A tryptophan, flanked by a phenylalanine and a second tryptophan from the same helix, gave this site its aromatic character. The site belonged to a capsule biosynthesis phosphatase from Eubacteriales, possibly represented here by a single domain, and the starting design was an 85-residue helical minibinder. Nothing was measured: all structures and outcomes came from computational prediction.

Target sequence: MNKIIFLDVDGVLNSKFWNNDHQREISEGKYVDPEAVKLLGTLVKRTNAKLILHSGWRFWFDESMKPVRPEAEFFANALAKEEISIYGVTPDLTTEEIRKTKKFSLVKADEILKWLDDNSSFTKWVVLDDLDLHNEEVARHQVKTDPEIGLTEKDVEKAIEILK

Starting binder sequence: HRRFGMTIEEAMRIYIDAYFRHRDKLPDEVFEAGEYLLFPLEKAMEDPEGKELYIEMAEDLAKDFRPVDEELAEIYEDIARRLRA

This is the structural model for those sequences.
């Protein structure tokens, strides 16, 4: 069965408390918590889900999913240590109207749903995001992380249950 | 990016720090707008046809942050100036 994890990074693979304790790493462009990445690795191994990057971070990857900045390279290398690769990214559906009204949370949900519509063989999916995406279908598939601590073991278990 | 403004690296570090500092003071849409501005900023600076919308976003973000973080508001105004250059 084809399974998808839609991944946001900020508030999931980094967090308020991690950032406060790791200011040196952040000053060097090392923006992700290796322990959160290990938890993501556990989730991927237990589900065999493919990872779709959903967030601003997707703009730092090219069409071949190669990082185009050192910060993205560090992130991709951290994923690779846990045997995770980025399968793809969600499309950018922003418009002039969305930018003027700041309804970006509706765009994020539409970007996820558009990806799924274009890839209809994937029937099980979960979203890891700390934000309210203001869409009932997406919310039923979301594990909403706590941005103070990021991804937890409890979140991983919820995601596994959604992907069953 | 030259020294008469903020580097992309510095802008992203400040974005990531501000994301967690101000979460309970401003709507989520403000932080999402920052995300859609800052990650593609380097390419936006190279695209004269798309710049105007990014300039407007930066100016709006400056207004949103000014009541809670004047330094960050000035950073977004600097971004708008750099996009106009």
């Amino acid at each position: 069965m084809n399974k998808i994890i839609f991944l946001d990074v900020d508030g999931v693979l980094n967090s308020k408390f991690w950032n406060n304790d790791h200011q040196r790493e952040i000053s060097e462009g090392k923006y992700v918590d290796p322990e959160a990445v290990k938890l993501l690795g556990t989730l991927v191994k237990r589900t065999n889900a493919k990872l779709i990057l959903h967030s601003g971070w997707r703009f730092w990857f090219d069409e071949s999913m190669k990082p185009v900045r050192p910060e993205a390279e560090f992130f991709a290398n951290a994923l690779a240590k846990e045997e995770i690769s980025i399968y793809g990214v969600t499309p950018d559906l922003t418009t002039e109207e969305i930018r003027k009204t700041k309804k970006f949370s509706l765009v994020k949900a539409d970007e996820i749903l558009k990806w799924l519509d274009d890839n209809s063989s994937f029937t099980k999916w979960v979203v890891l995001d700390d934000l309210d995406l203001h869409n009932e279908e997406v919310a039923r598939h979301q594990v909403k992380t706590d941005p103070e601590i990021g991804l937890t073991e409890k979140d991983v278990e919820k995601a596994i249950e959604i992907l069953k | 990016h030259r020294r008469f403004g903020m580097t992309i690296e510095e802008a992203m570090r400040i974005y990531i720090d501000a994301y967690f500092r101000h979460r309970d003071k401003l709507p989520d849409e403000v932080f999402e707008a920052g995300e859609y501005l800052l990650f593609p900023l380097e390419k936006a600076m190279e695209d004269p046809e798309g710049k105007e919308l990014y300039i407007e976003m930066a100016e709006d973000l400056a207004k949103d942050f000014r009541p809670v973080d004047e330094e960050l508001a000035e950073i977004y105004e600097d971004i708008a100036r750099r996009l106009r250059a």

In the starting model, that tryptophan, Trp60 of the target, met Met12 from the binder's first helix and Phe39 from its second. The third helix lay against target Glu96, Arg99, Lys102 and Phe104. A script chose the mutations, and each trial was compared with the parent sequence, meaning the best design up to that point.

## Trial 1: Phe20 and Asp60

Binder Phe20 to Met, together with Asp60 to Pro, ranked far worse, and the starting design was retained. Phe20 had rested against target Gly11, Asn14, Ser15, Lys16, Asn19 and Pro147. In the variant the binder shifted, Met20 met target Ile26, Tyr31 and Trp57 instead, and position 60 lost its contact with target Lys102. Either removal of the ring or a proline disturbing the third helix could have been responsible.

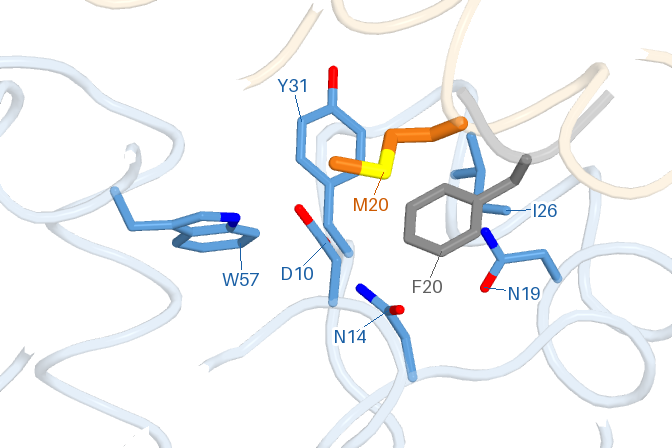
Binder Phe20 to Met (old side chain gray, new orange), with the old binder laid onto the new pose and target residues including Asn19, Ile26, Tyr31 and Trp57 in blue. Each close-up shows one of several predicted models, with close polar atoms joined by dashes; the description keeps to bonds found in a majority of the models.

## Trial 2: Ile8 and Met12

Changing binder Ile8 to Leu and Met12 to Phe came out ahead in the prediction, and both mutations entered the parent sequence. Leu8 lay against target Arg69, as isoleucine had. Phe12 kept methionine's contacts with target Tyr31 and Trp60 and also reached Trp57. A broad, rigid ring plausibly filled this aromatic corner better than a flexible chain, although the two mutations were not tested separately.

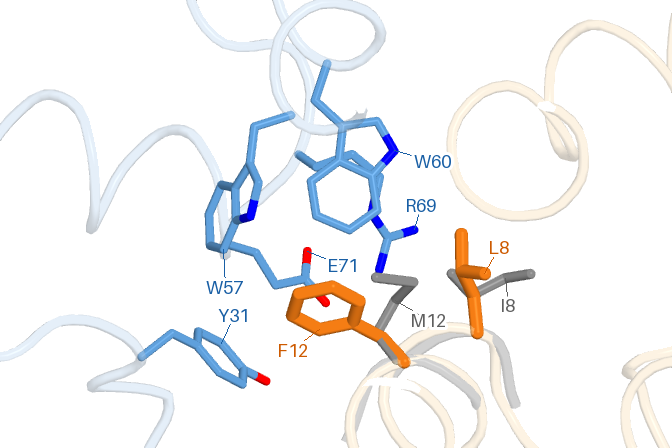
Binder Met12 to Phe and Ile8 to Leu, with target Tyr31, Trp57, Trp60 and Arg69.

## Trial 3: Pro40

Binder Pro40 to Lys ranked better and was carried forward. Lysine preserved the contact with target Phe59 and added a salt bridge to Asp92. Its long hydrocarbon stem and charged tip appeared well matched to a ring with an acid nearby. Removing proline from the second helix may also have helped.

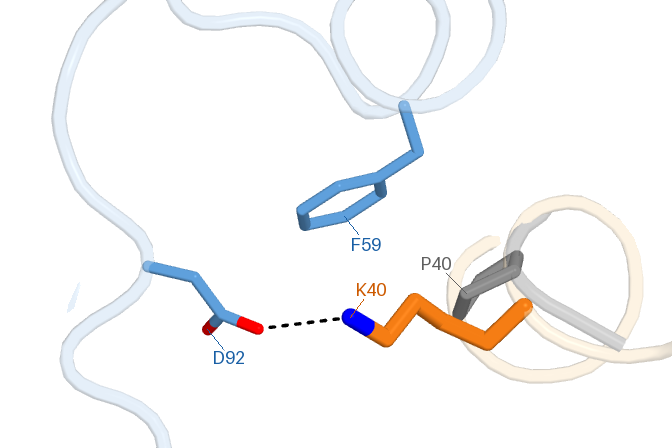
Binder Pro40 to Lys, with target Phe59 and Asp92.

## Trial 4: Phe39 and Val68

With Phe39 to Glu and Val68 to Ile, the binder fell far behind, and the pair was discarded. Phe39 had covered target Gly56, Trp57, Phe59 and Trp60, with a backbone hydrogen bond to Trp60, whereas Val68 had no consistent target contact. The variant could not be placed reliably, so its contacts were unknown. The likeliest cause was a charged group facing an aromatic surface that offered little to replace its water.

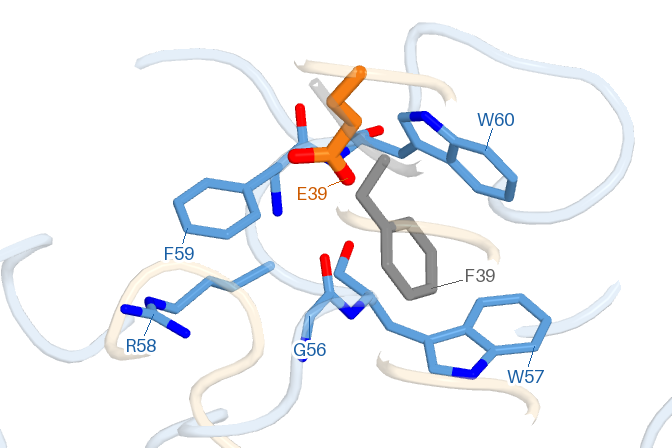
Binder Phe39 to Glu, laid onto the parent's pose, with target Gly56, Trp57, Phe59 and Trp60.

## Trial 5: Leu38

Binder Leu38 to Phe ranked worse, so leucine stayed. Both side chains only grazed target Trp60, and elsewhere binder Glu29 lost a hydrogen bond to target Ser105. The contacts at position 38 did not explain the decline.

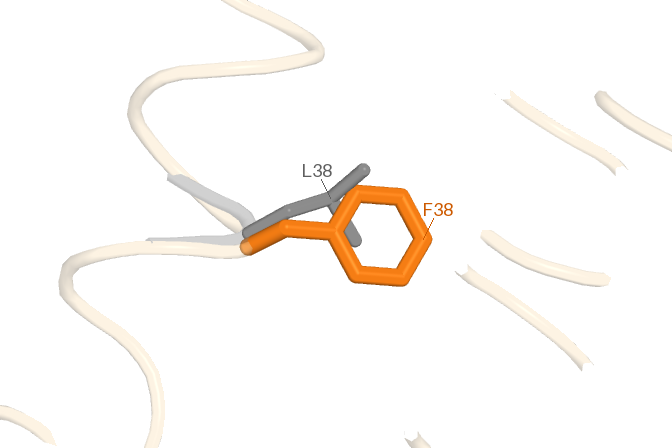
Binder Leu38 to Phe, with no target residue near enough to be drawn.

## Trial 6: Tyr19 and Leu53

Binder Tyr19 to Thr and Leu53 to Phe left the ranking about level and were not adopted. Thr19 gave up tyrosine's hydrogen bond to target Asp130, and Phe53 kept target Glu96 but lost Arg99. Neighboring contacts rearranged, with binder Phe20 reaching target Pro147. The lost interactions were apparently either minor or compensated.

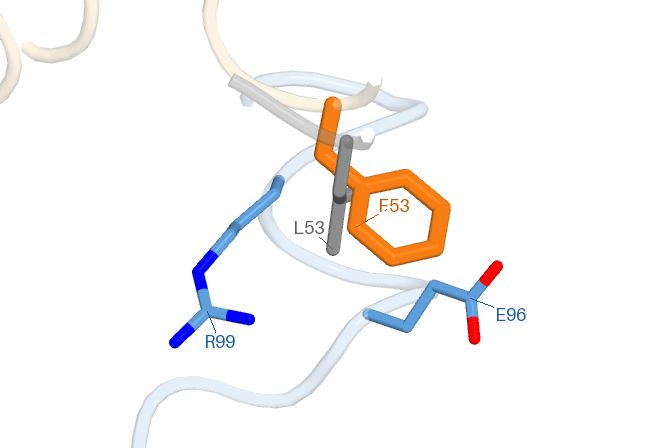
Binder Leu53 to Phe, with target Glu96 and Arg99.

## Trial 7: Phe20 and Phe39

The combination of binder Phe20 to Trp and Phe39 to Glu ranked far worse and was dropped. It altered both the ring beside target Asn14 and the ring beside target Trp60, and no dependable arrangement of the complex emerged. The same had happened in trial 4, which pointed to the shared Glu39 and left the effect of Trp20 unresolved.

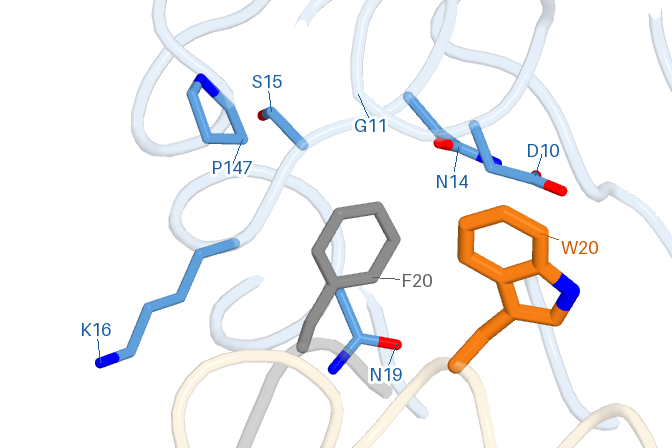
Binder Phe20 to Trp, laid onto the parent's pose, with target Gly11, Asn14, Ser15, Lys16, Asn19 and Pro147.

## Trial 8: Arg13

Binder Arg13 to Val made little difference, and the parent sequence stood. Arginine had formed hydrogen bonds with target Tyr31 and the backbone of Ser27, while valine merely brushed these residues and Ile26. The bonds seemed to contribute little, as is common where water competes for polar groups.

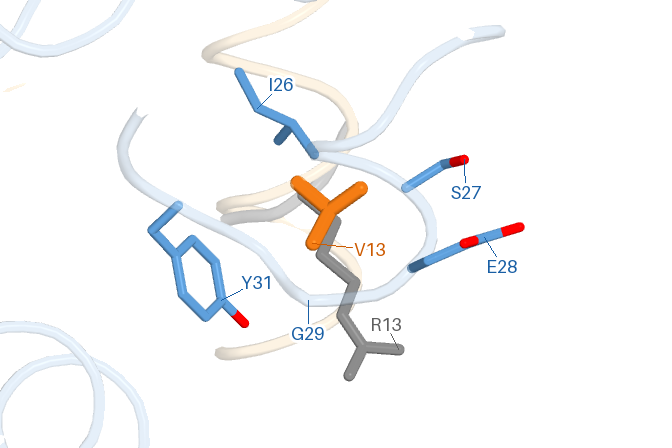
Binder Arg13 to Val, with target Ile26, Ser27 and Tyr31.

## Trial 9: Leu8 and Tyr54

A binder carrying Leu8 to Glu and Tyr54 to Phe came out behind and was set aside. Position 8 still touched target Arg69, with no salt bridge despite the new charge, and position 54 still touched target Arg99. Binder Arg13 and Glu29 lost hydrogen bonds to the target. Glutamate may have been a poorer packing partner than leucine, but neither mutation was isolated.

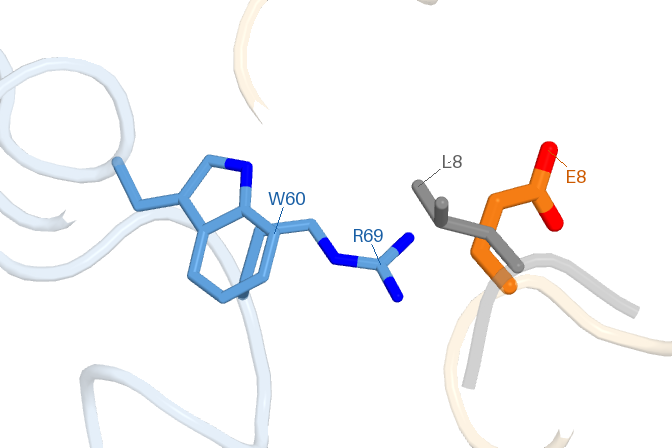
Binder Leu8 to Glu, with target Trp60 and Arg69.

## Trial 10: Glu42 and Leu53

Binder Glu42 to Asp with Leu53 to Ile roughly tied with the parent sequence, which was kept. The shorter acid maintained the salt bridge to target Arg69. Isoleucine retained target Glu96 and Arg99 and added Lys100. Both mutations conserved the existing chemistry, consistent with the even result.

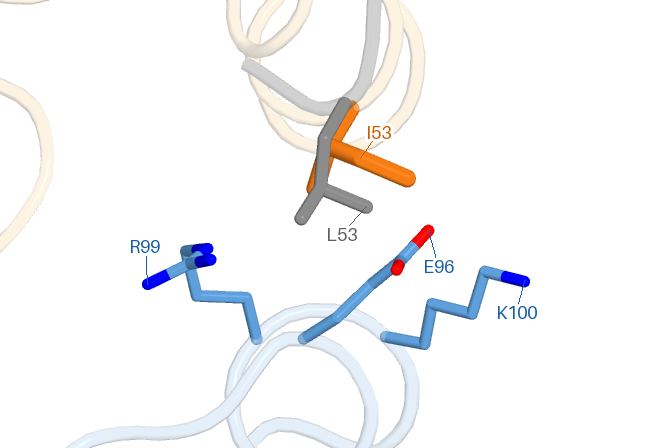
Binder Leu53 to Ile, with target Glu96, Arg99 and Lys100.

## Trial 11: Phe12 and Leu53

Binder Phe12 to Gln and Leu53 to Val ranked worse, and neither was retained. Gln12 still touched target Tyr31, Trp57 and Trp60 and gained a hydrogen bond to Tyr31, while binder Arg13 lost its own bond to that residue. Val53 kept leucine's partners. Read alongside trial 2, this suggested that an amide was a poor substitute for a ring among the target's aromatics, though valine may have contributed.

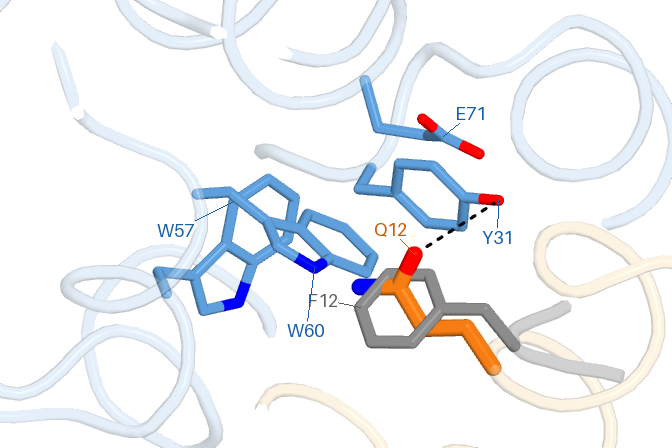
Binder Phe12 to Gln, with target Tyr31, Trp57, Trp60 and Glu71.

## Trial 12: Arg13 and Asp17

Mutating Arg13 to Phe and Asp17 to Asn put the binder ahead, giving a new parent sequence. Phe13 lay along target Gln23, Ile26 and Ser27 and had a backbone hydrogen bond with Tyr31. Asn17 kept the hydrogen bond to target Gln23 but not that to Asn19. Binder Leu8 and Ile16 also gained packing, against target Trp60 and Tyr31 respectively. A ring may have covered this target helix better than arginine or valine, but neutralizing position 17 could also have mattered.

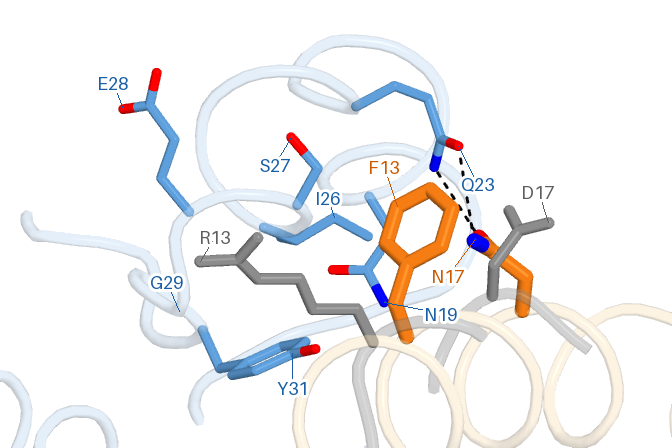
Binder Arg13 to Phe and Asp17 to Asn, with target Asn19, Gln23, Ile26, Ser27 and Tyr31.

## Trial 13: Ala33

The ranking hardly moved with binder Ala33 to Gly, and alanine remained. Removing the methyl group left only a marginal contact with target Phe104, but binder Leu61 now reached that ring, perhaps offsetting the loss.

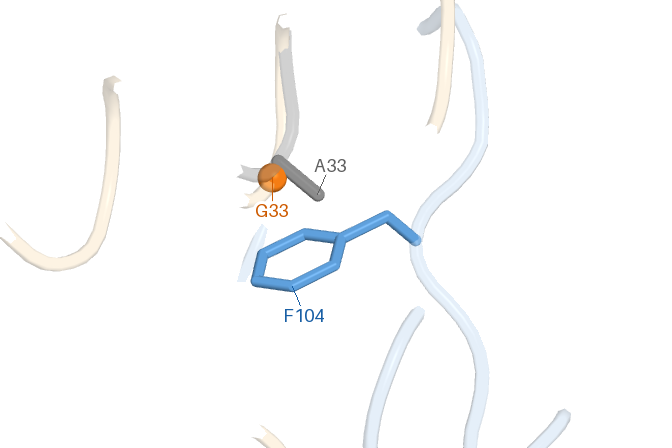
Binder Ala33 to Gly, with target Phe104.

## Trial 14: Tyr36

Binder Tyr36 to Ser came out about even and was not taken up. Tyrosine had contacted target Phe59, Asp92, Thr94 and Phe104, with a hydrogen bond to Asp92. Serine scarcely reached Phe59 and Thr94, although binder Lys40 gained a hydrogen bond to the latter. Extensive contact evidently did not make the tyrosine indispensable.

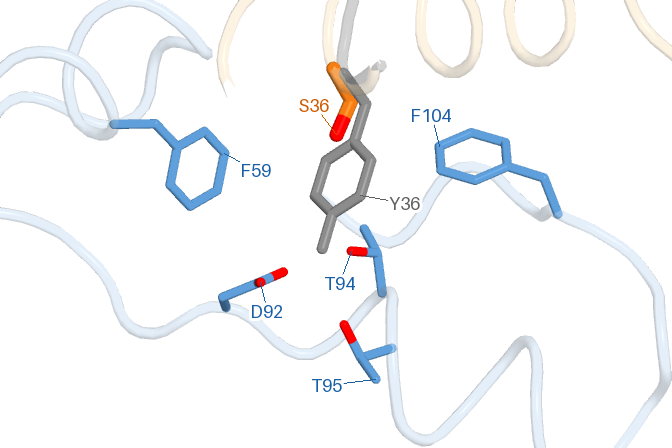
Binder Tyr36 to Ser, with target Phe59, Asp92, Thr94 and Phe104.

## Trial 15: Tyr36 again

Binder Tyr36 to Gln ranked alongside the parent sequence without replacing it. Glutamine lay against target Phe59 and Phe104 but made no hydrogen bond to Asp92, supporting the inference that neither the ring nor that bond was required.

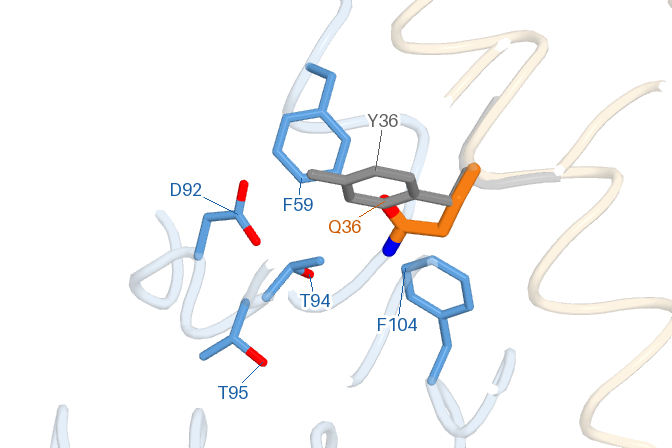
Binder Tyr36 to Gln, with target Phe59, Asp92, Thr94 and Phe104.

## Trial 16: Glu35 and Tyr36

Pairing binder Glu35 to Gln with Tyr36 to His produced no clear change, and neither was kept. Gln35 replaced a close approach of like charges with a hydrogen bond to target Asp10. His36 retained target Phe59, Thr94 and Phe104 but lost Asp92. Relieving the repulsion looked favorable, and the contacts did not reveal why no gain followed.

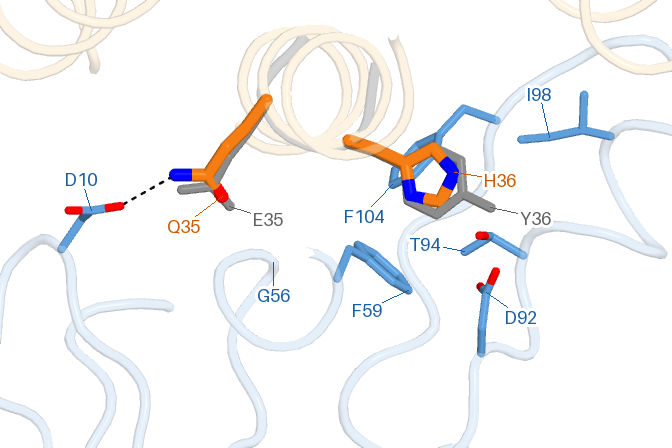
Binder Tyr36 to His and Glu35 to Gln, with target Asp10, Phe59, Asp92, Thr94 and Phe104.

## Trial 17: Glu35 and Leu38

Binder Glu35 to Asp and Leu38 to Asn came out behind in the prediction and were discarded. Asp35 remained near the like charge of target Asp10, and Asn38, like leucine, only skimmed target Trp60. Elsewhere, binder Leu8 lost target Trp60 and Arg69. Together with trial 5, this hinted that Leu38 supported the binder's own packing, although an effect of Asp35 was not excluded.

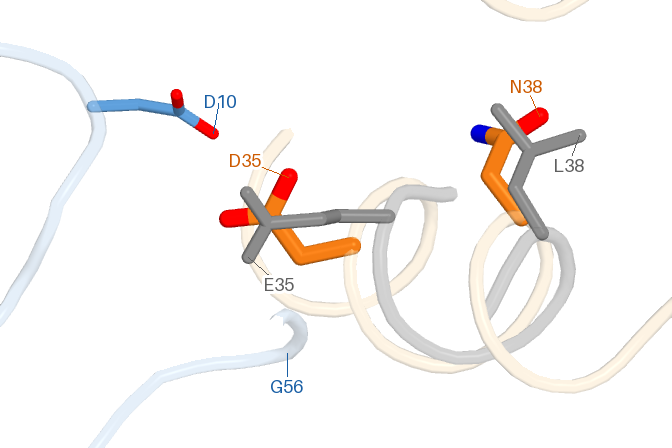
Binder Glu35 to Asp and Leu38 to Asn, with target Asp10 and Gly56.

## The resulting design

The best design was that of trial 12, which ranked far better than the start and had a confidently predicted interface. It carried Ile8 to Leu, Met12 to Phe, Arg13 to Phe, Asp17 to Asn and Pro40 to Lys.

Final binder sequence: HRRFGMTLEEAFFIYINAYFRHRDKLPDEVFEAGEYLLFKLEKAMEDPEGKELYIEMAEDLAKDFRPVDEELAEIYEDIARRLRA

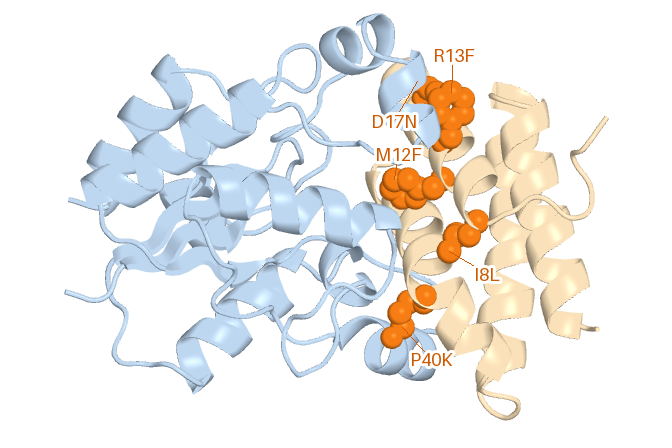
The whole final complex, with the target pale blue, the binder pale orange and side chains that differ from the start as orange spheres.

The predictions favored aromatic side chains on the binder's first two helices: Phe39 and Phe12 around target Trp57 and Trp60, Phe20 by target Gly11 and Asn14, and Phe13 along target Gln23, Ile26 and Ser27. Support for each came from paired mutations, as it did for nonpolar Leu8 beside target Arg69 and neutral Asn17 beside target Gln23. The only gain traced to a single mutation was binder Lys40, which combined packing against target Phe59 with a salt bridge to Asp92.

Other binder positions were more permissive. Position 36 accepted serine, glutamine or histidine, position 33 glycine, position 42 either acid, and position 53 isoleucine or phenylalanine. Gaining or losing a hydrogen bond was by itself a poor guide to rank.

The predictions disfavored binders with charged or polar replacements at positions 8, 12 and especially 39, those that replaced Leu38, and the one that combined loss of the Phe20 ring with a proline in the third helix. Overall, they favored regular helices presenting rings to the target's aromatic surface, with a complementary charge at its edge.